Fitting an antibody to a YciI family protein

A glycine sits near the end of a helix in our target, a YciI family protein from Amycolatopsis. With no side chain in the way, it lets a binder come right up to the backbone. The binder here was an antibody Fv, with heavy (HC) and light (LC) chains each numbered sequentially. Residues without a chain label belong to the target. All structures and effects on binding were computed, not measured in an experiment.

Target: MFIVLIDYTAPVEEVDYLLADHAKWLDRHFGAGEFLAAGRRAPHSGCVIVTRPMPQVKLEAVLAANPIVQRRLAQFRIIEFNATRTAPELRLVNEALVV

Starting design: VH: EVQLQQSGPELVQPGASVKISCKTSGYTFANQYFHWVKQSHGKSLEWIGGIFPGSGDTSYKQSFKDKATLTVDKSSSTAYMELNSLTSEDSAVYYCATDYKNYWGQGTLVTVSA VL: DILLTQSPAILSVSPGERVSFSCRASQSVNKMLHWFQQRINGSPRLLIEYAAVLASGIPSRFSGSGSGTDFTLTINSVESEDIADYYCQQEKSTVLTFGSGTKLEIK

Predicted starting complex, target first:
Amino acid sequence: MFIVLIDYTAPVEEVDYLLADHAKWLDRHFGAGEFLAAGRRAPHSGCVIVTRPMPQVKLEAVLAANPIVQRRLAQFRIIEFNATRTAPELRLVNEALVV
Amino acid sequence: EVQLQQSGPELVQPGASVKISCKTSGYTFANQYFHWVKQSHGKSLEWIGGIFPGSGDTSYKQSFKDKATLTVDKSSSTAYMELNSLTSEDSAVYYCATDYKNYWGQGTLVTVSA
Amino acid sequence: DILLTQSPAILSVSPGERVSFSCRASQSVNKMLHWFQQRINGSPRLLIEYAAVLASGIPSRFSGSGSGTDFTLTINSVESEDIADYYCQQEKSTVLTFGSGTKLEIK
């Protein structure tokens, strides 16, 4: 699984112009079964995304296409981890249960 | 397994409207992004638009904004596309597709005849 | 809209030959380019996603390469079941577009 940290590098006023496109980007990747959760970082620092397992090169391509990242108004960091302990709602991403 | 079953072929007159259905089974309907694609006979695929039932948000290609209307019915797990003011240029096969594992419906033939 | 130009329009090869399909974008799509196969009377089927990632259930004789504006789909050893039309599609824009397609024929 991955945790993605998107850090805004521009004033919030510039980022706000792209929020509609950003929301469409989120909807597409949630609808593709790639993202599990996304939310705003507090306060005003960016966005956090939790993803399903996938090839990292795929995730990097997905993130590079983010509208805010493409305009160079944000950067991203990727944290990979093995989800060996999960709540029941997240059982399908529990890597200890995949044989 | 997700399956996309589209409504049957339509033979319609110019100026009429048609509503095509795309019913899903398997994976949760609200968590799938649906696309609609046009393919005229012997031509390439043309994206019309998409809808995410979870948010209700839609996207359209500019040339289709006044032609197509995308809706969903969560209770029946069905996506719809309505095409209005039909002309012979709207005669095509129309596909629904999901981003989730990239499933495609079987296509719906729409024939607009004078 | 991002224009995708596929060439050639028709490829004719013998079974077992290596074949490559070209897709060129009017502007950079980074790696947000996908390849689809459509057999006669069939629906499109995803082959390659994000330029080079083999889709689930697709034979390893298919591969993809490229980034930016120039992309290639390759079939290492063509089989008779590969007779189809092949399309590239970009996902960088919120408005998706497809290439004009390349028809693969087997001699």
């Amino acid at each position: 699984m991955f945790i993605v940290l998107i850090d805004y590098t521009a004033p919030v006023e510039e980022v706000d112009y792209l929020l509609a496109d950003h929301a469409k980007w989120l909807d597409r990747h949630f609808g593709a079964g790639e993202f599990l959760a996304a939310g705003r970082r507090a306060p005003h620092s960016g966005c956090v995304i939790v993803t399903r397992p996938m090839p990292q090169v795929k995730l990097e391509a997905v993130l590079a296409a983010n509208p805010i990242v493409q305009r160079r108004l944000a950067q991203f960091r990727i944290i990979e981890f093995n989800a060996t302990r999960t709540a029941p709602e997240l059982r399908l991403v529990n890597e200890a249960l995949v044989v | 397994e997700v399956q996309l079953q589209q409504s049957g072929p339509e033979l319609v007159q110019p100026g009429a409207s048609v509503k095509i259905s795309c019913k899903t089974s398997g994976y949760t309907f609200a968590n799938q992004y649906f696309h609609w694609v046009k393919q005229s006979h012997g031509k390439s695929l043309e994206w019309i638009g998409g809808i995410f039932p979870g948010s209700g948000d839609t996207s359209y290609k500019q040339s289709f904004k006044d032609k197509a209307t995308l809706t969903v019915d969560k209770s029946s797990s069905t996506a719809y596309m309505e095409l209005n003011s039909l002309t012979s240029e709207d005669s095509a096969v129309y596909y629904c597709a999901t981003d989730y594992k990239n499933y495609w419906g079987q296509g719906t033939l729409v024939t607009v005849s004078a | 809209d991002i224009l995708l130009t596929q060439s050639p329009a028709i490829l004719s090869v013998s079974p077992g030959e290596r074949v490559s399909f070209s897709c060129r974008a009017s502007q950079s799509v980074n790696k947000m380019l996908h390849w689809f196969q459509q057999r006669i009377n069939g629906s499109p089927r995803l082959l390659i996603e994000y330029a080079a990632v083999l889709a689930s259930g697709i034979p390893s004789r298919f591969s993809g390469s490229g980034s930016g504006t120039d992309f290639t789909l390759t079939i290492n050893s063509v089989e008779s079941e590969d007779i189809a039309d092949y399309y590239c599609q970009q996902e960088k824009s919120t408005v998706l577009t497809f290439g004009s397609g390349t028809k693969l024929e087997i001699k």

At the start, HC Tyr33 and HC Phe52 lay against that glycine, Gly31, while HC Tyr100 hydrogen-bonded to it, backbone to backbone. The binder also met the charged Lys24, Asp27 and Arg28, and a helical stretch from Lys58 to Ala65. Each trial modified the working design, the best so far, and was compared with it. Only improvements were carried forward.

The first trial, LC Y50W, was predicted to impair binding severely. The tyrosine had rested against Lys58, Ala61 and Val62. Tryptophan may be too large there, but the variant could not be placed reliably on the target.

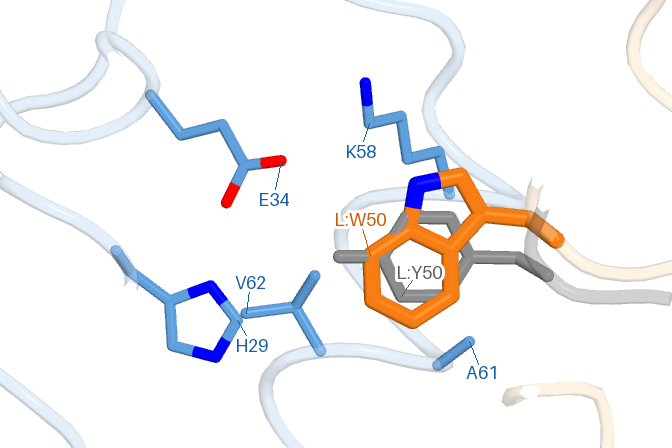
LC Y50W, with the old side chain gray, the new one orange, and target residues including Lys58, Ala61 and Val62 blue. Dashes in these pictures mark polar contacts in a single prediction; the text follows the consensus of the predictions, so the two can differ.

HC D99M left predicted binding about the same. Methionine touched Ala32 as aspartate had, suggesting that this contact did not need a charge.

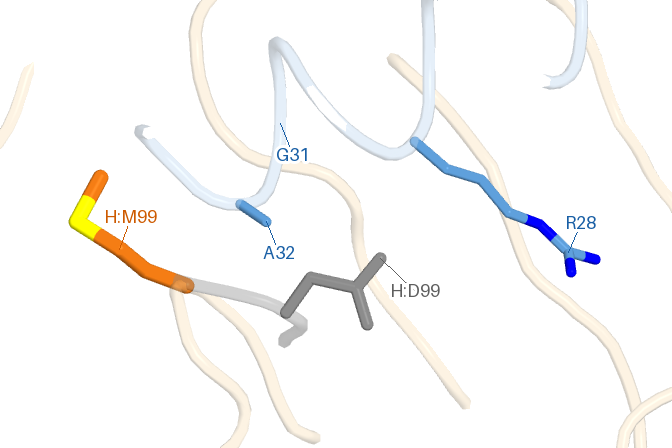
HC D99M with Arg28, Gly31 and Ala32.

HC Y33F + F52Y was predicted to impair binding greatly. Both original rings had contacted Asp27 and Gly31, and HC Tyr33 also reached Arg28. One ring lost a hydroxyl and the other gained one, but no dependable structure emerged to explain the cost.

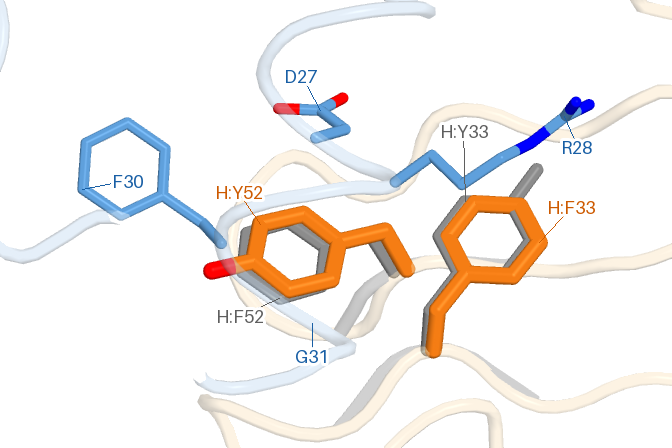
HC Y33F + F52Y with Asp27, Arg28, Phe30 and Gly31.

LC N30L was predicted to improve binding and entered the working design. Asparagine had only grazed Ala64, whereas leucine settled against Ala64 and Ala65. The alanines' methyl groups offer no hydrogen bonds, so a nonpolar partner probably suited them better. LC Lys92 meanwhile loosened its contact with Gln70.

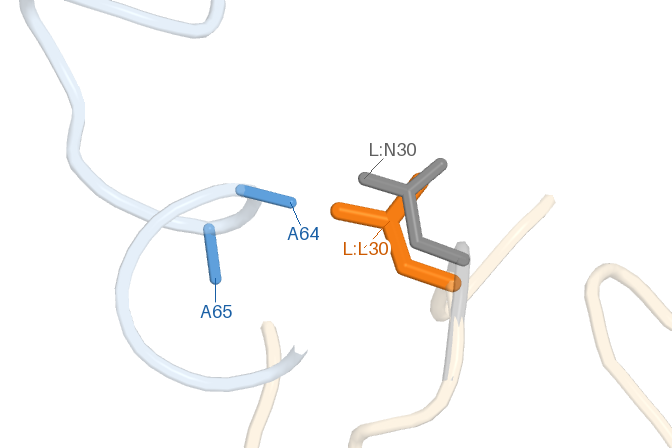
LC N30L with Ala64 and Ala65.

Next came LC K92L + T94D, which improved predicted binding and was kept. LC residue 92 exchanged a faint contact with Gln70 for nonpolar packing against Ala65. LC Asp94 retained threonine's backbone hydrogen bond to Arg28 and added salt bridges to Lys24 and Arg28. Both changes made chemical sense, and either could account for the gain.

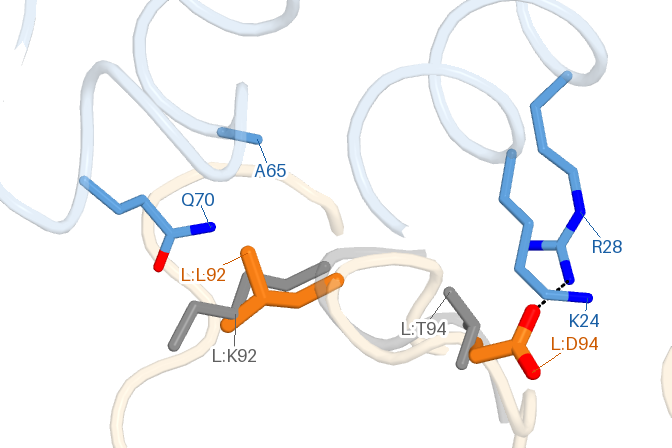
LC K92L + T94D with Lys24, Arg28, Ala65 and Gln70.

With HC Y100V + LC L96I, predicted binding was badly impaired. Valine touched Ala32 but lacked tyrosine's backbone bond to Gly31 and its packing against Gly33. Isoleucine lost leucine's slight contact with Arg28, and the bond from HC Ser55 to Asp27 also disappeared. The tyrosine ring may help position its own backbone, though this pair did not isolate it.

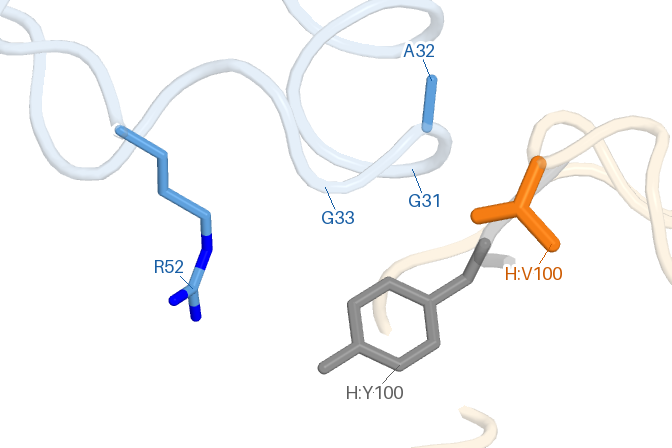
HC Y100V with Gly31, Ala32, Gly33 and Arg52.

HC S55N was predicted to impair binding sharply. Asparagine hydrogen-bonded to Asp27 as serine had, but nearby HC Asp57 stopped packing against Lys24. The longer side chain may have crowded the loop, although the contacts hardly explain so large a loss.

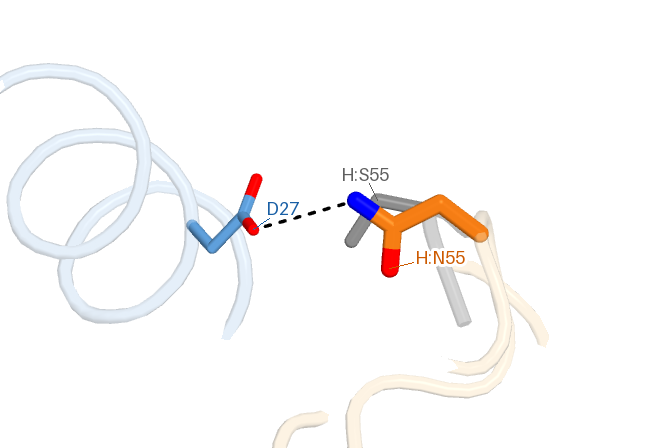
HC S55N with Asp27.

The pair HC Q32H + D99W impaired predicted binding. Glutamine had skimmed Gly31, and histidine likewise only skimmed Phe30 through Gly33. Tryptophan lost the Ala32 contact. LC Glu91 gained contacts with Arg28, but the bonds from HC Tyr100 to Gly31 and HC Ser55 to Asp27 vanished, perhaps displaced by the added bulk.

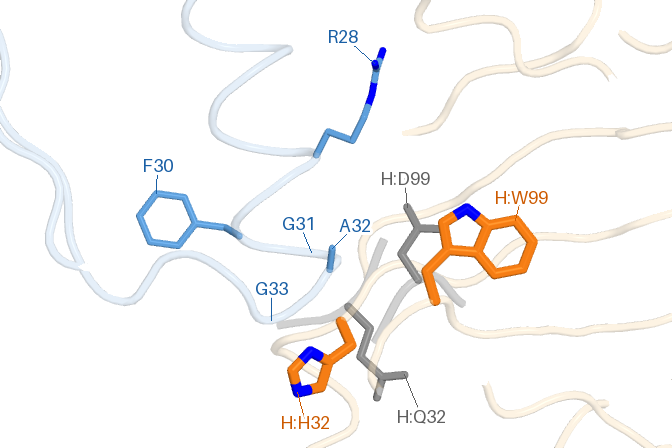
HC Q32H + D99W with Arg28 and Phe30 through Gly33.

HC S55T + LC K31R made little difference to predicted binding. Threonine preserved the hydrogen bond to Asp27 and added packing, while arginine sat more firmly on Ala61 than lysine had. Extra contact brought no clear benefit, and neither substitution was kept.

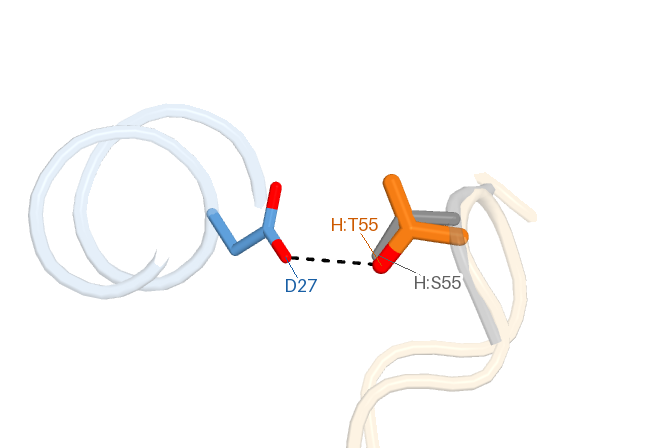
HC S55T with Asp27.

LC L92Q + D94M was predicted to impair binding. Glutamine traded packing against Ala65 for a hydrogen bond to Gln70. Methionine still touched Lys24 and kept the backbone bond to Arg28, but could form no salt bridges. The loss could reflect the missing charge, the missing nonpolar contact, or both.

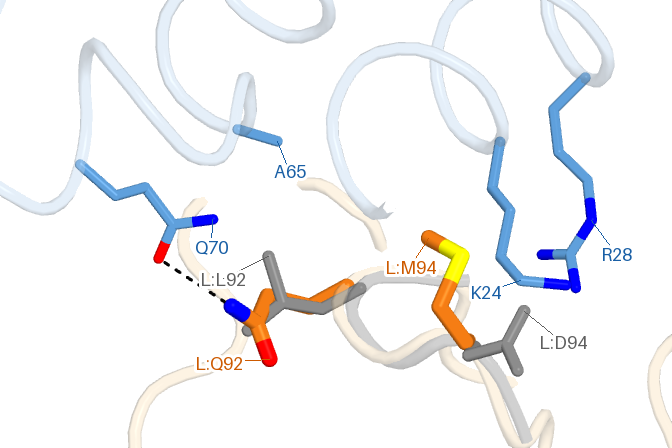
LC L92Q + D94M with Lys24, Arg28, Ala65 and Gln70.

Predicted binding held steady with LC V53I. Valine had brushed Pro55, Val57 and Lys58, and the larger isoleucine pressed against Val57 and Lys58. LC Glu91 also gained a salt bridge to Arg28, yet the working design stayed as it was.

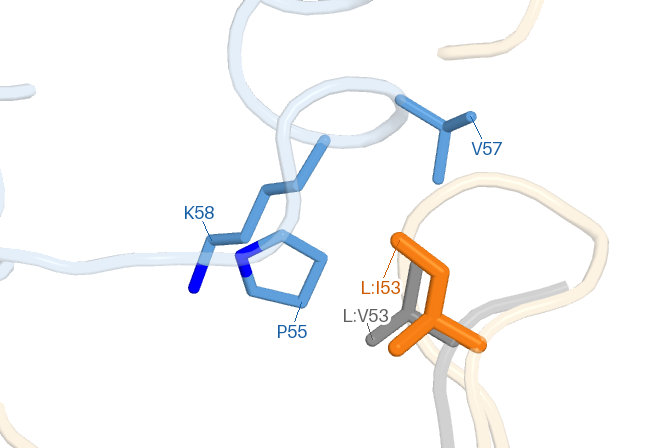
LC V53I with Pro55, Val57 and Lys58.

HC F52Q + Y100S was predicted to impair binding heavily. Glutamine scarcely reached Asp27, where phenylalanine had covered Asp27 and Gly31. Serine touched Ala32 but gave up tyrosine's contacts with Gly31 and Gly33, and HC Tyr33 lost its hold on Gly31 too. Flat rings probably cover this glycine-rich surface better than smaller polar groups do.

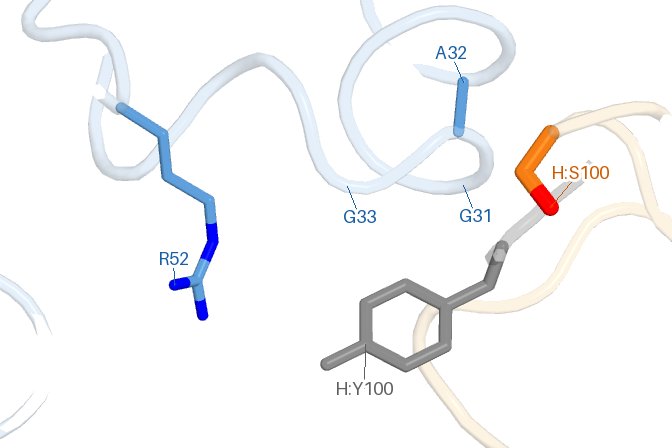
HC Y100S with Gly31, Ala32, Gly33 and Arg52.

HC D57V was predicted to improve binding and joined the working design. Aspartate had formed a salt bridge with Lys24 but also sat near the negative Asp27. Valine kept the packing against Lys24, and relief from repulsion plausibly outweighed the lost bridge. Elsewhere, LC Met32 reached Val62, LC Leu92 left Ala65, and LC Glu91 replaced LC Asp94 as the partner of Arg28.

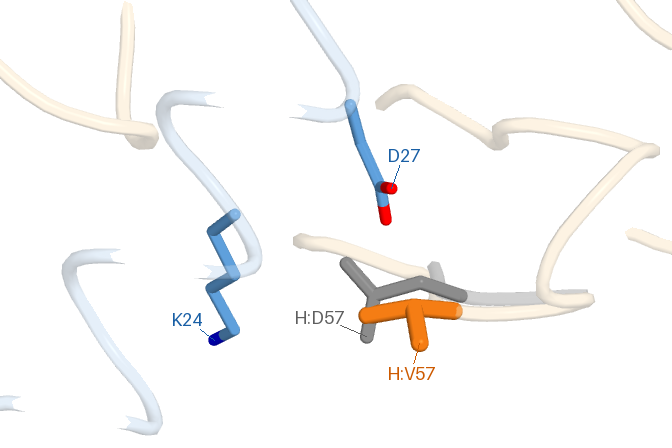
HC D57V with Lys24 and Asp27.

HC A30T + LC L96Y greatly impaired predicted binding. Neither original residue had a steady contact, and the replacements only grazed the target, threonine at its Leu92 and tyrosine at Arg28. The binder shifted, bringing HC Asn31 to Arg52 and pulling HC Tyr33 from its contacts with Asp27 and Arg28 and its bond to Gly31.

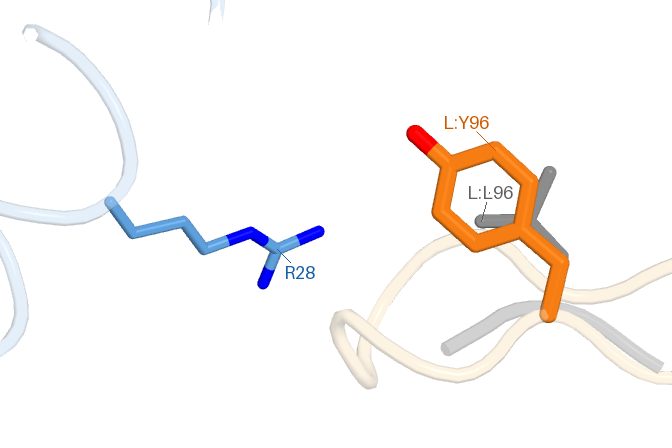
LC L96Y with Arg28, the old binder laid onto the new pose.

On its own, LC L96Y was predicted to impair binding severely. Tyrosine gained packing and a hydrogen bond with Arg28, while LC Met32 lost Val62. The ring may have been too bulky to fit without disturbing its surroundings.

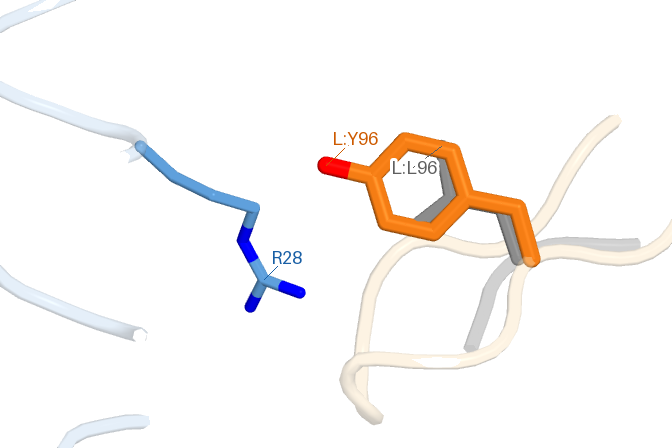
LC L96Y with Arg28.

HC A30T alone impaired predicted binding, though less drastically. Neither alanine nor threonine steadily touched the target. LC Leu92 regained Ala65 and LC Met32 lost Val62, but these distant changes offer no clear explanation.

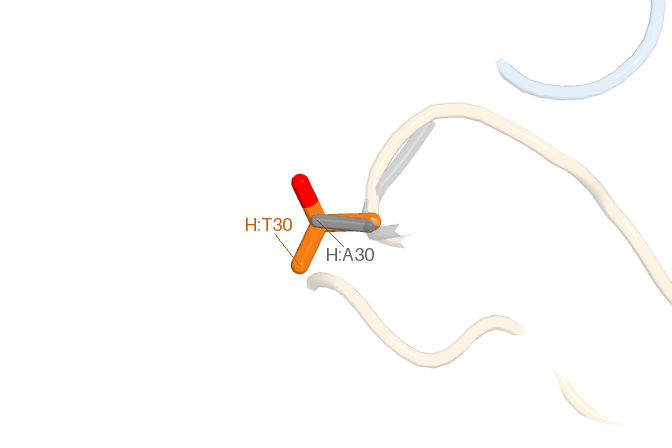
HC A30T, with no target residue close enough to draw.

LC K31A + L96Y was predicted to impair binding by a wide margin. Alanine, like lysine, only brushed Ala61. Tyrosine again leaned on Arg28, while HC Tyr33 lost Asp27 and Gly31. Given its effect alone, the new tyrosine was the likelier cause.

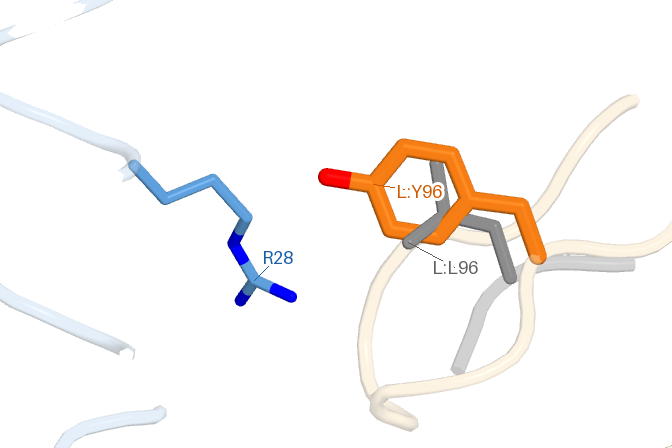
LC L96Y beside Arg28.

The best design overall was therefore HC D57V + LC N30L + LC K92L + LC T94D. It was predicted to bind far better than the start, with a confidently modelled interface.

Final design: VH: EVQLQQSGPELVQPGASVKISCKTSGYTFANQYFHWVKQSHGKSLEWIGGIFPGSGVTSYKQSFKDKATLTVDKSSSTAYMELNSLTSEDSAVYYCATDYKNYWGQGTLVTVSA VL: DILLTQSPAILSVSPGERVSFSCRASQSVLKMLHWFQQRINGSPRLLIEYAAVLASGIPSRFSGSGSGTDFTLTINSVESEDIADYYCQQELSDVLTFGSGTKLEIK

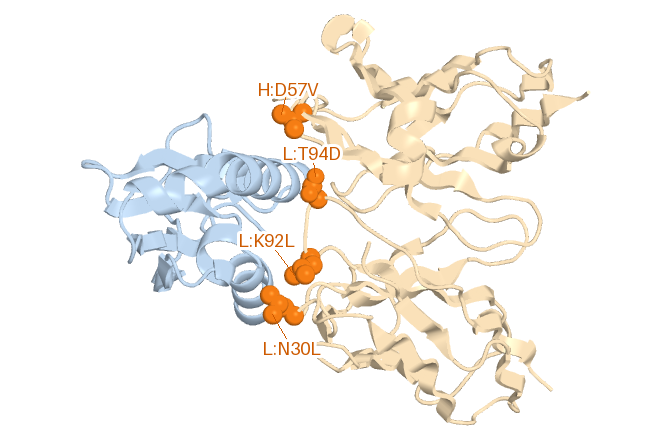
The final complex, with the target pale blue, the binder pale orange and the side chains that differ from the start as orange spheres.

For this target, the predictions favor aromatic rings around Gly31: HC Tyr33, HC Phe52 and HC Tyr100, with the tyrosines bonding to it through their backbones. LC Tyr50 covers Lys58, Ala61 and Val62, beside a salt bridge from LC Glu49 to Lys58. Every trial that altered these rings fared badly, although only LC Tyr50 was changed alone.

Around that core, they favor a nonpolar side chain at LC position 30 for Ala64 and Ala65, a small hydroxyl-bearing one at HC position 55 for Asp27, and an uncharged valine at HC position 57. Lys24 and Arg28 are met by the acidic LC Asp94 and LC Glu91, though the benefit of LC Asp94 was never separated from that of LC Leu92. The predictions argue against a negative charge near Asp27, asparagine at HC position 55, threonine at HC position 30, and tyrosine at LC position 96, even when it adds contacts.